Designing a minibinder against the ISSmi3 transposase

The surface this binder covers on the ISSmi3 transposase, from Lactobacillales, is a mix of helices and loops, with charged side chains scattered among hydrophobic ones. The binder has 89 residues and meets it with two helices.

Target sequence: MTKHKHLTLSERNDIQLGLERGETFKAIGQSILKDTTTVSKEVKRNKQVRESTCDNLPCPLLDKAPFVCNGCPKRRQNCGYKKTFYLRELPLTT

Starting binder: SLKAKKALYKRMERAIKKRKMNLRRMKRNYMKRKGSMSSKEKKAFRNRYARRMDRLQDMMIDLEELGEEIEELEEELAAAGGGHHHHHN

Structure prediction before any mutation:
């Protein structure tokens, strides 16, 4: 759990922006000069389920890369599912 | 070996596809049954569904990693392929 590549804030920001533009893990990796799996592991490890009072299922479309709602056209709307986002800042605990 | 890794890749692809179909089926069955389920049962289902989604995503990343290993081996073999010999030099 403690061993992982150390990405800079700038690299994490580029990952978030790429996700919001709908870019693939591969395309993002090419732009920041990192392997595709470096990007996908970073996103999977640091994605966060949005806290909600609704008892909804996670979105079924998350069975596809990039596993997050950042680039979804409905990301700012009530879509009926629990949303998940990648944010450039790491969670402090959990 | 490269052949073994490619065979594993294909098996994992099929397993991932099957798990996606199973998740769709689980959701469909839940939508039919949820009106007759208790709040506790619904919460248990949502947690189970989320865990299976999480595991599917991990499998997809593992497949991605295996694909990169295969590409690296293919590049190594291509670099040495026309003369894959121990150099006598």
């Amino acid at each position: 759990m403690t061993k992982h590549k150390h990405l800079t804030l700038s690299e994490r920001n580029d990952i978030q922006l790429g996700l919001e533009r709908g870019e693939t893990f591969k395309a993002i990796g090419q732009s920041i000069l990192k392997d595709t799996t470096t990007v996908s592991k970073e996103v999977k490890r640091n994605k966060q389920v949005r806290e909600s009072t609704c008892d909804n299922l996670p979105c079924p479309l998350l069975d596809k890369a990039p596993f997050v709602c950042n680039g979804c056209p409905k990301r700012r709307q009530n879509c009926g599912y629990k949303k998940t986002f990648y944010l450039r800042e790491l969670p402090l605990t959990t | 070996s490269l052949k073994a890794k490619k065979a594993l890749y294909k098996r994992m692809e099929r397993a991932i596809k099957k798990r996606k179909m199973n998740l769709r089926r689980m959701k469909r069955n839940y939508m039919k049954r949820k009106g007759s389920m208790s709040s506790k049962e619904k919460k248990a289902f949502r947690n189970r569904y989320a865990r299976r989604m999480d595991r599917l995503q991990d499998m997809m990343i593992d497949l991605e990693e295996l694909g990169e290993e295969i590409e690296e081996l293919e590049e190594e073999l291509a670099a040495a392929g026309g003369g894959h010999h121990h150099h006598h030099n």

All structures and binding changes here are computed predictions, not measurements. Each mutant is made from, and compared with, the best design so far. Residues belong to the binder unless marked as the target's.

Mutant 1. Problem: Does Q57R diminish predicted binding? Solution: Yes, greatly. Q57, on the second helix, rests against target K44 and F67 and hydrogen-bonds to the backbone of target L62. The longer, positive arginine may fit poorly beside that lysine, but the mutant cannot be placed reliably, so its contacts are unknown. Q57 stays.

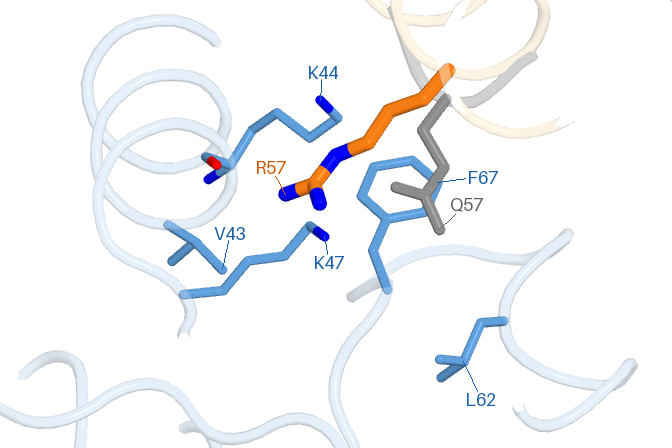
Q57R near target K44, L62 and F67, with the old side chain gray, the new one orange and target residues blue. Each close-up shows one of several predicted models, with close polar atoms joined by dashes; only those that persist from model to model count as bonds in the text.

Mutant 2. Problem: Does K20M+Q57N affect binding? Solution: It seems to: predicted binding weakens sharply, with no dependable binding position. K20, on the first helix, normally hydrogen-bonds to the backbone of target D63. Methionine lacks its amino group, and asparagine may be too short to reach target L62. Either could be responsible, and both are dropped.

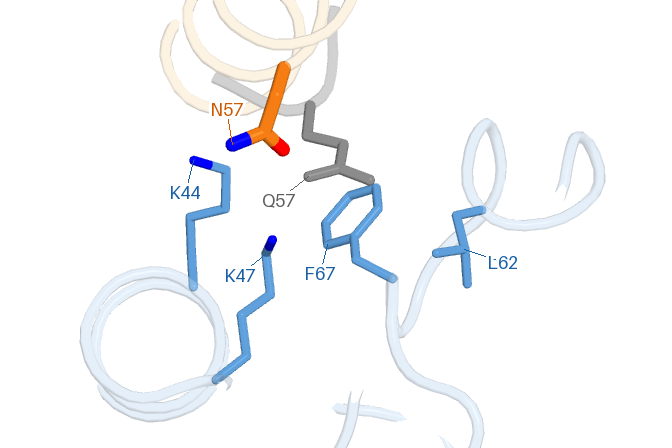
Q57N beside target K44, L62 and F67.

Mutant 3. Problem: What verdict would you give K20N+M31N+A50T? Solution: Unfavourable; computed binding falls steeply. The original residues touch target D63, L57 (only faintly) and P58, respectively. With no trustworthy model of the new complex, the loss cannot be traced to one substitution. None is kept.

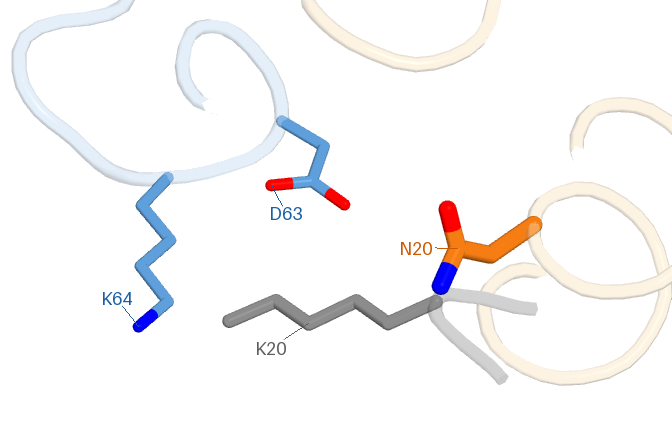
K20N beside target D63 and K64.

Mutant 4. Problem: How is binding affected by E64M? Solution: Negatively, in the prediction. E64, on the second helix, lies against target T36 and T37 and hydrogen-bonds to target S40. The mutant docks differently, with M64 against target N13, Q16, L17 and R88, suggesting that the original contacts help position the binder. E64 stays.

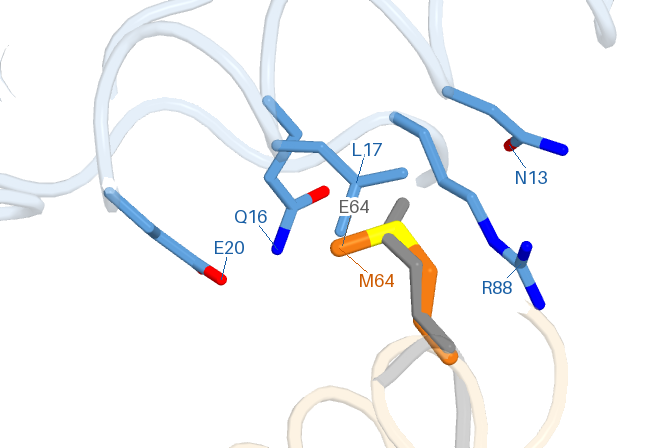
E64M with target N13, Q16, L17 and R88.

Mutant 5. Problem: Which verdict describes the predicted binding consequence of K20R? Solution: Improvement. Arginine keeps the backbone hydrogen bond to target D63, adds a salt bridge to it and touches target K64. Its broad charged group probably engages the aspartate better, although A50 loses contact with target P58. K20R is carried forward.

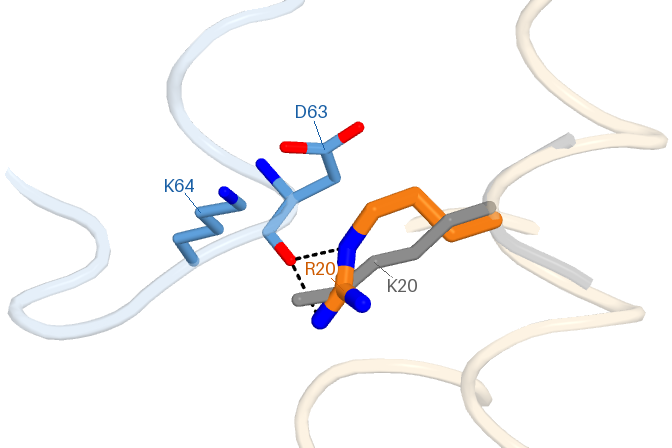
K20R beside target D63 and K64.

Mutant 6. Problem: Is binding diminished in Q57H+D58E? Solution: Yes, severely in the model, which finds no convincing complex. Histidine's ring may not reproduce the bond from Q57 to target L62, while glutamate keeps the charge of D58 but could misalign its salt bridge to target K44. Their effects cannot be separated, and neither is kept.

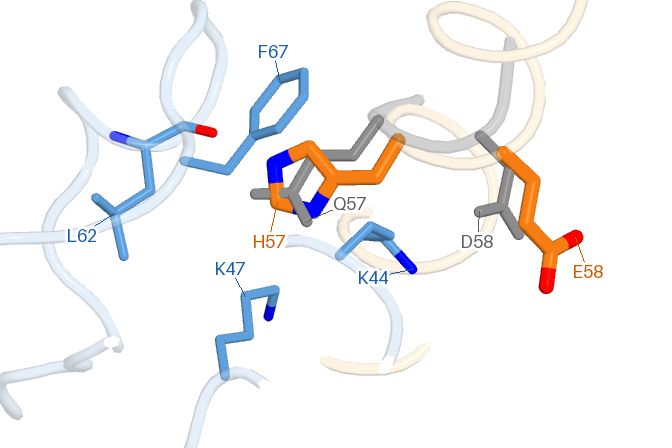
Q57H+D58E near target K44, L62 and F67.

Mutant 7. Problem: Does E64K affect binding? Solution: It seems to: modelled binding weakens. Lysine leans on target T36 and T37 but gives up the hydrogen bond to target S40, and nearby E68 loses its bond to the backbone of target T36. Those losses plausibly explain the decline. E64 stays.

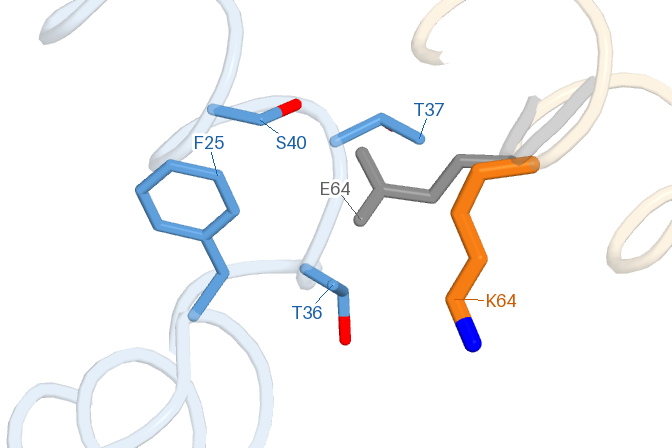
E64K near target T36, T37 and S40.

Mutant 8. Problem: What verdict would you give E64P+E65I+E68V? Solution: Unfavourable; predicted binding goes down. The three glutamates make polar contacts with target S40, K41, T36 and T37. Their nonpolar replacements instead meet target L17, E20 and R88 as the binder shifts. Lost polar bonds or a helix bent by proline could be the cause. All three are discarded.

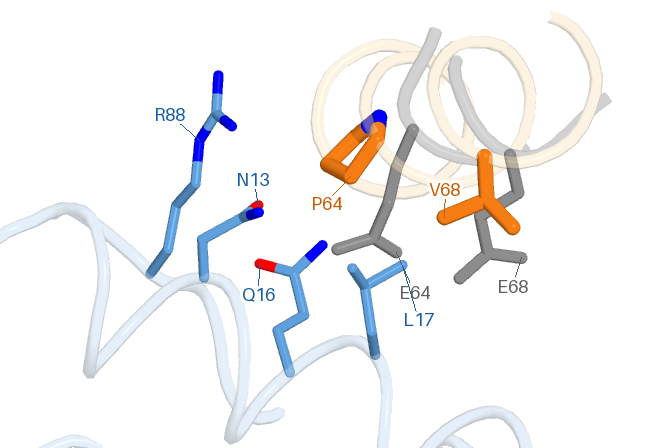
E64P+E68V with target L17 and R88.

Mutant 9. Problem: How is binding affected by R24Y? Solution: Very negatively, by prediction, leaving the binder's placement uncertain. R24, on the first helix, forms a salt bridge with target D63, despite sitting near the positive target K64. Neutral tyrosine cannot replace that bridge, which is a likely reason. R24 stays.

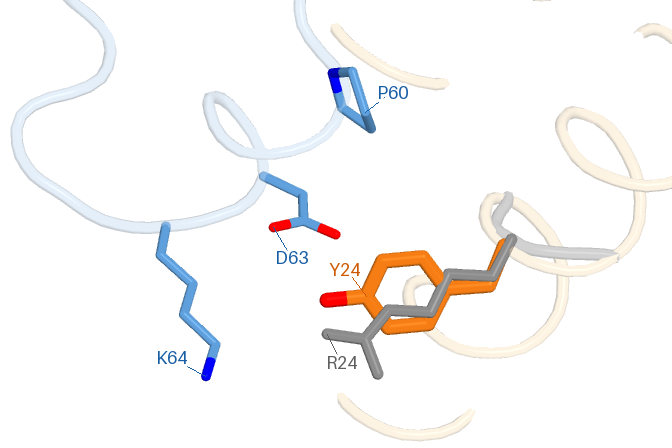
R24Y near target P60, D63 and K64.

Mutant 10. Problem: What is the predicted binding consequence of F45I? Solution: Negligible. F45, on the second helix, rests on target L57, whereas I45 only grazes target L92 in a different docking arrangement. The contacts do not explain why the result holds level. F45 stays.

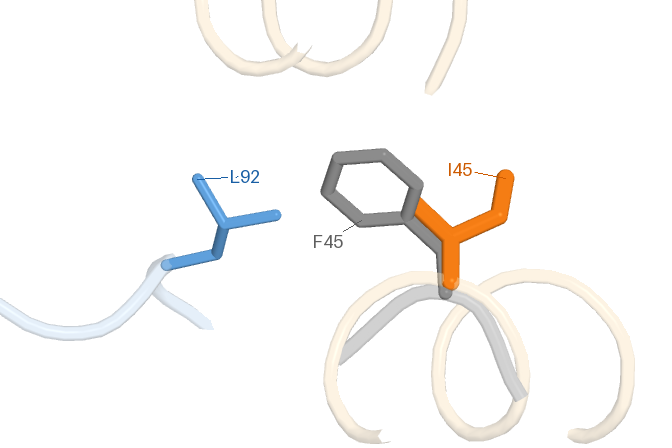
F45I with target L92.

Mutant 11. Problem: Is binding diminished in K27H+E65Q? Solution: No; it is predicted to be enhanced. On the first helix, K27 lies against target P60 and Y81; histidine keeps the proline contact and hydrogen-bonds to the tyrosine. Q65 stays against target T37 and trades a salt bridge with target K41 for a hydrogen bond. Either change may help, and both are carried forward.

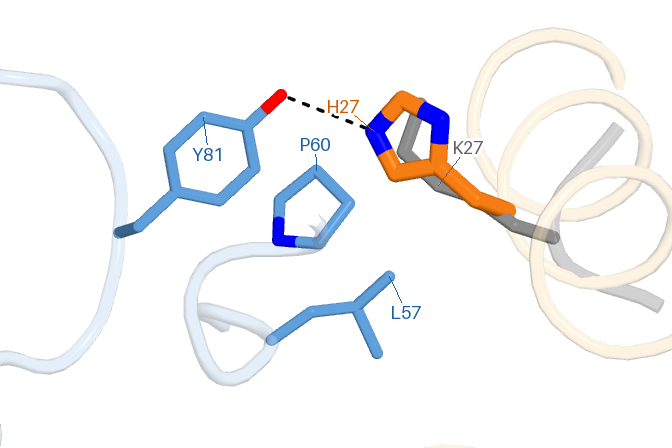
K27H near target L57, P60 and Y81.

Mutant 12. Problem: Does E64Y affect binding? Solution: It doesn't appear to in the model. Tyrosine loses the hydrogen bond to target S40 but lays its ring against target F25, T36 and S40, while Q65 gains a backbone hydrogen bond with target T37. The new contacts may offset the lost bond. The best design so far is unchanged.

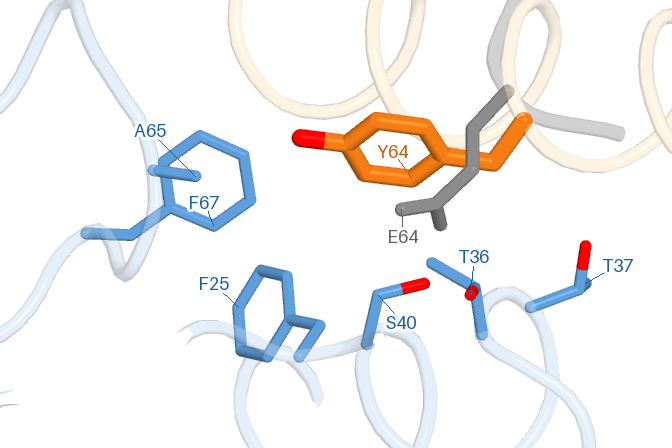
E64Y near target F25, T36 and S40.

Mutant 13. Problem: What verdict would you give E64H? Solution: Unfavourable; computed binding drops. Histidine touches only target T36, leaving target T37 and S40, while distant contacts are both gained and lost. Glutamate and tyrosine reach target S40 whereas methionine, lysine and histidine do not, so that contact may matter. E64H is dropped.

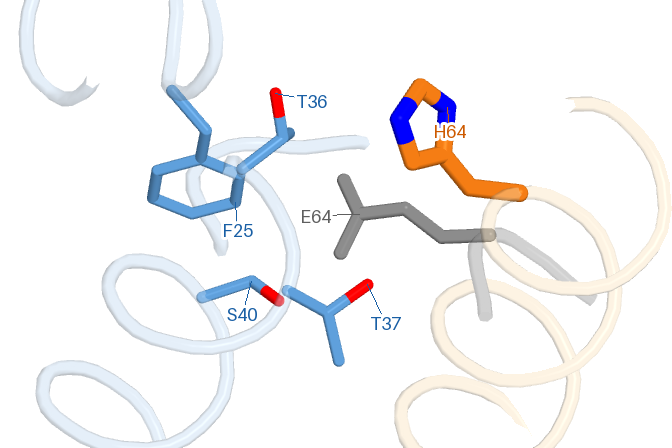
E64H near target T36, T37 and S40.

Mutant 14. Problem: How is binding affected by Y30F+Q57P? Solution: Very negatively, according to the prediction, which yields no reliable arrangement. Y30 rests on target L57, and phenylalanine retains its ring. Proline removes the amide that bonds to target L62 and may kink the second helix, making it the likelier, though unproven, cause. Neither is kept.

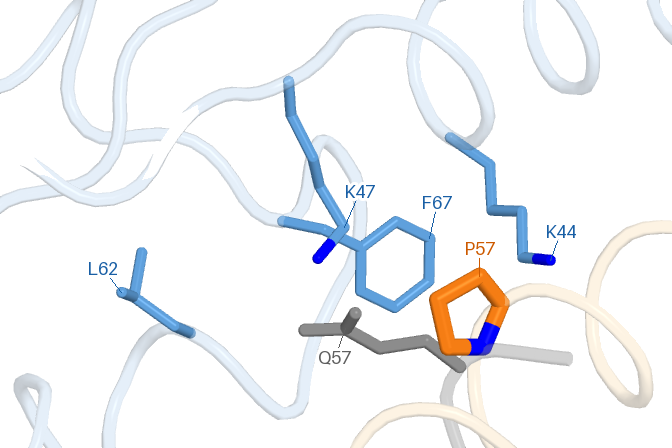
Q57P near target K44, L62 and F67.

Mutant 15. Problem: Which word sums up the predicted binding consequence of D58P? Solution: Decline, and a large one. Proline still touches target K44, but that lysine loses its salt bridges to both D58 and D54, along with its contact with Q57. Gains elsewhere apparently cannot compensate, and proline may also strain the helix. D58 stays.

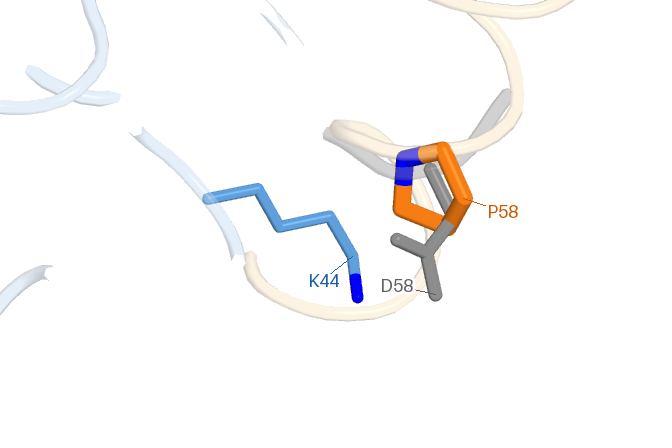
D58P beside target K44.

Mutant 16. Problem: Is binding diminished in M31H+K32A+E64Y? Solution: No; modelled binding is enhanced. M31 only brushes target L57 and Y81, whereas H31 settles against target N56. Position 32 has no steady contact either way, and Y64 again trades a hydrogen bond for packing against target F25, T36 and S40. H27 and Y30 gain bonds to the backbone of target P58 and D55, though some contacts go, including the bond from H27 to target Y81. Since E64Y alone is neutral, the gain seems to need at least one of the other substitutions. All three are carried forward.

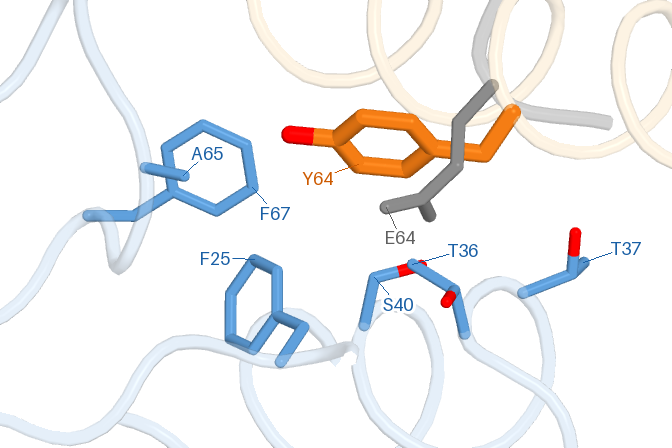
E64Y beside target F25, T36 and S40.

Mutant 17. Problem: Does R46Y affect binding? Solution: Not appreciably, in the prediction. R46, on the second helix, touches target D55 and L57 but sits near the positive target K82. Tyrosine instead meets target L57, P58 and K82. Relief from repulsion may balance the lost aspartate contact. R46 stays.

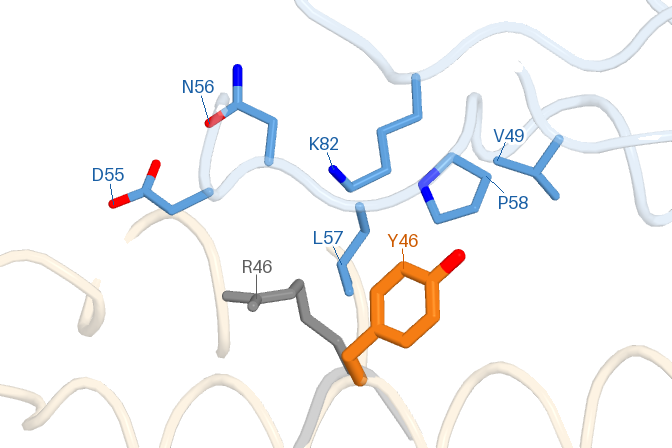
R46Y near target D55, L57, P58 and K82.

The best design overall is mutant 16, carrying K20R+K27H+M31H+K32A+E64Y+E65Q. It is predicted to bind far better than the start, with a confidently modelled interface.

Final binder: SLKAKKALYKRMERAIKKRRMNLRRMHRNYHARKGSMSSKEKKAFRNRYARRMDRLQDMMIDLYQLGEEIEELEEELAAAGGGHHHHHN

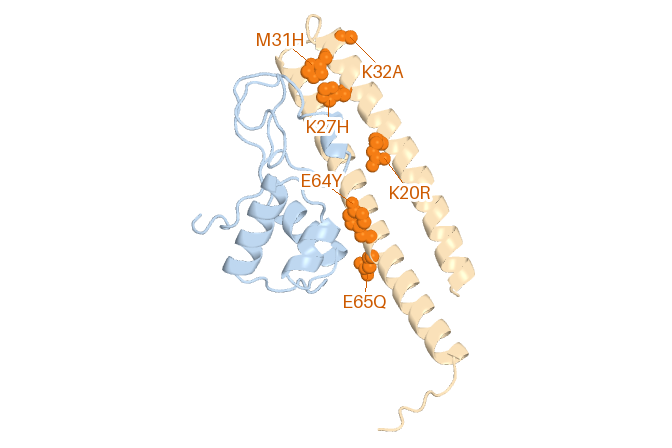
The final complex, with the target pale blue, the binder pale orange and side chains that differ from the start as orange spheres.

What does this target want? At the centre, the predictions favour arginines at 20 and 24 for target D63, glutamine at 57 for the backbone of target L62, and aspartates at 54 and 58 for target K44. Hydrophobic M53, M60 and I61, never varied here, cover target L62 and F67 between them.

At one end, the favoured design sets H27, Y30 and H31 along target D55 to P60, though neither histidine is tested alone. At the other, it reaches target S40 with tyrosine at 64, where glutamate does comparably in a direct comparison, and hydrogen-bonds to target T36 and T37 through E68. The predictions argue against replacing Q57, putting tyrosine at 24, using methionine, lysine or histidine at 64, and introducing proline into the second helix.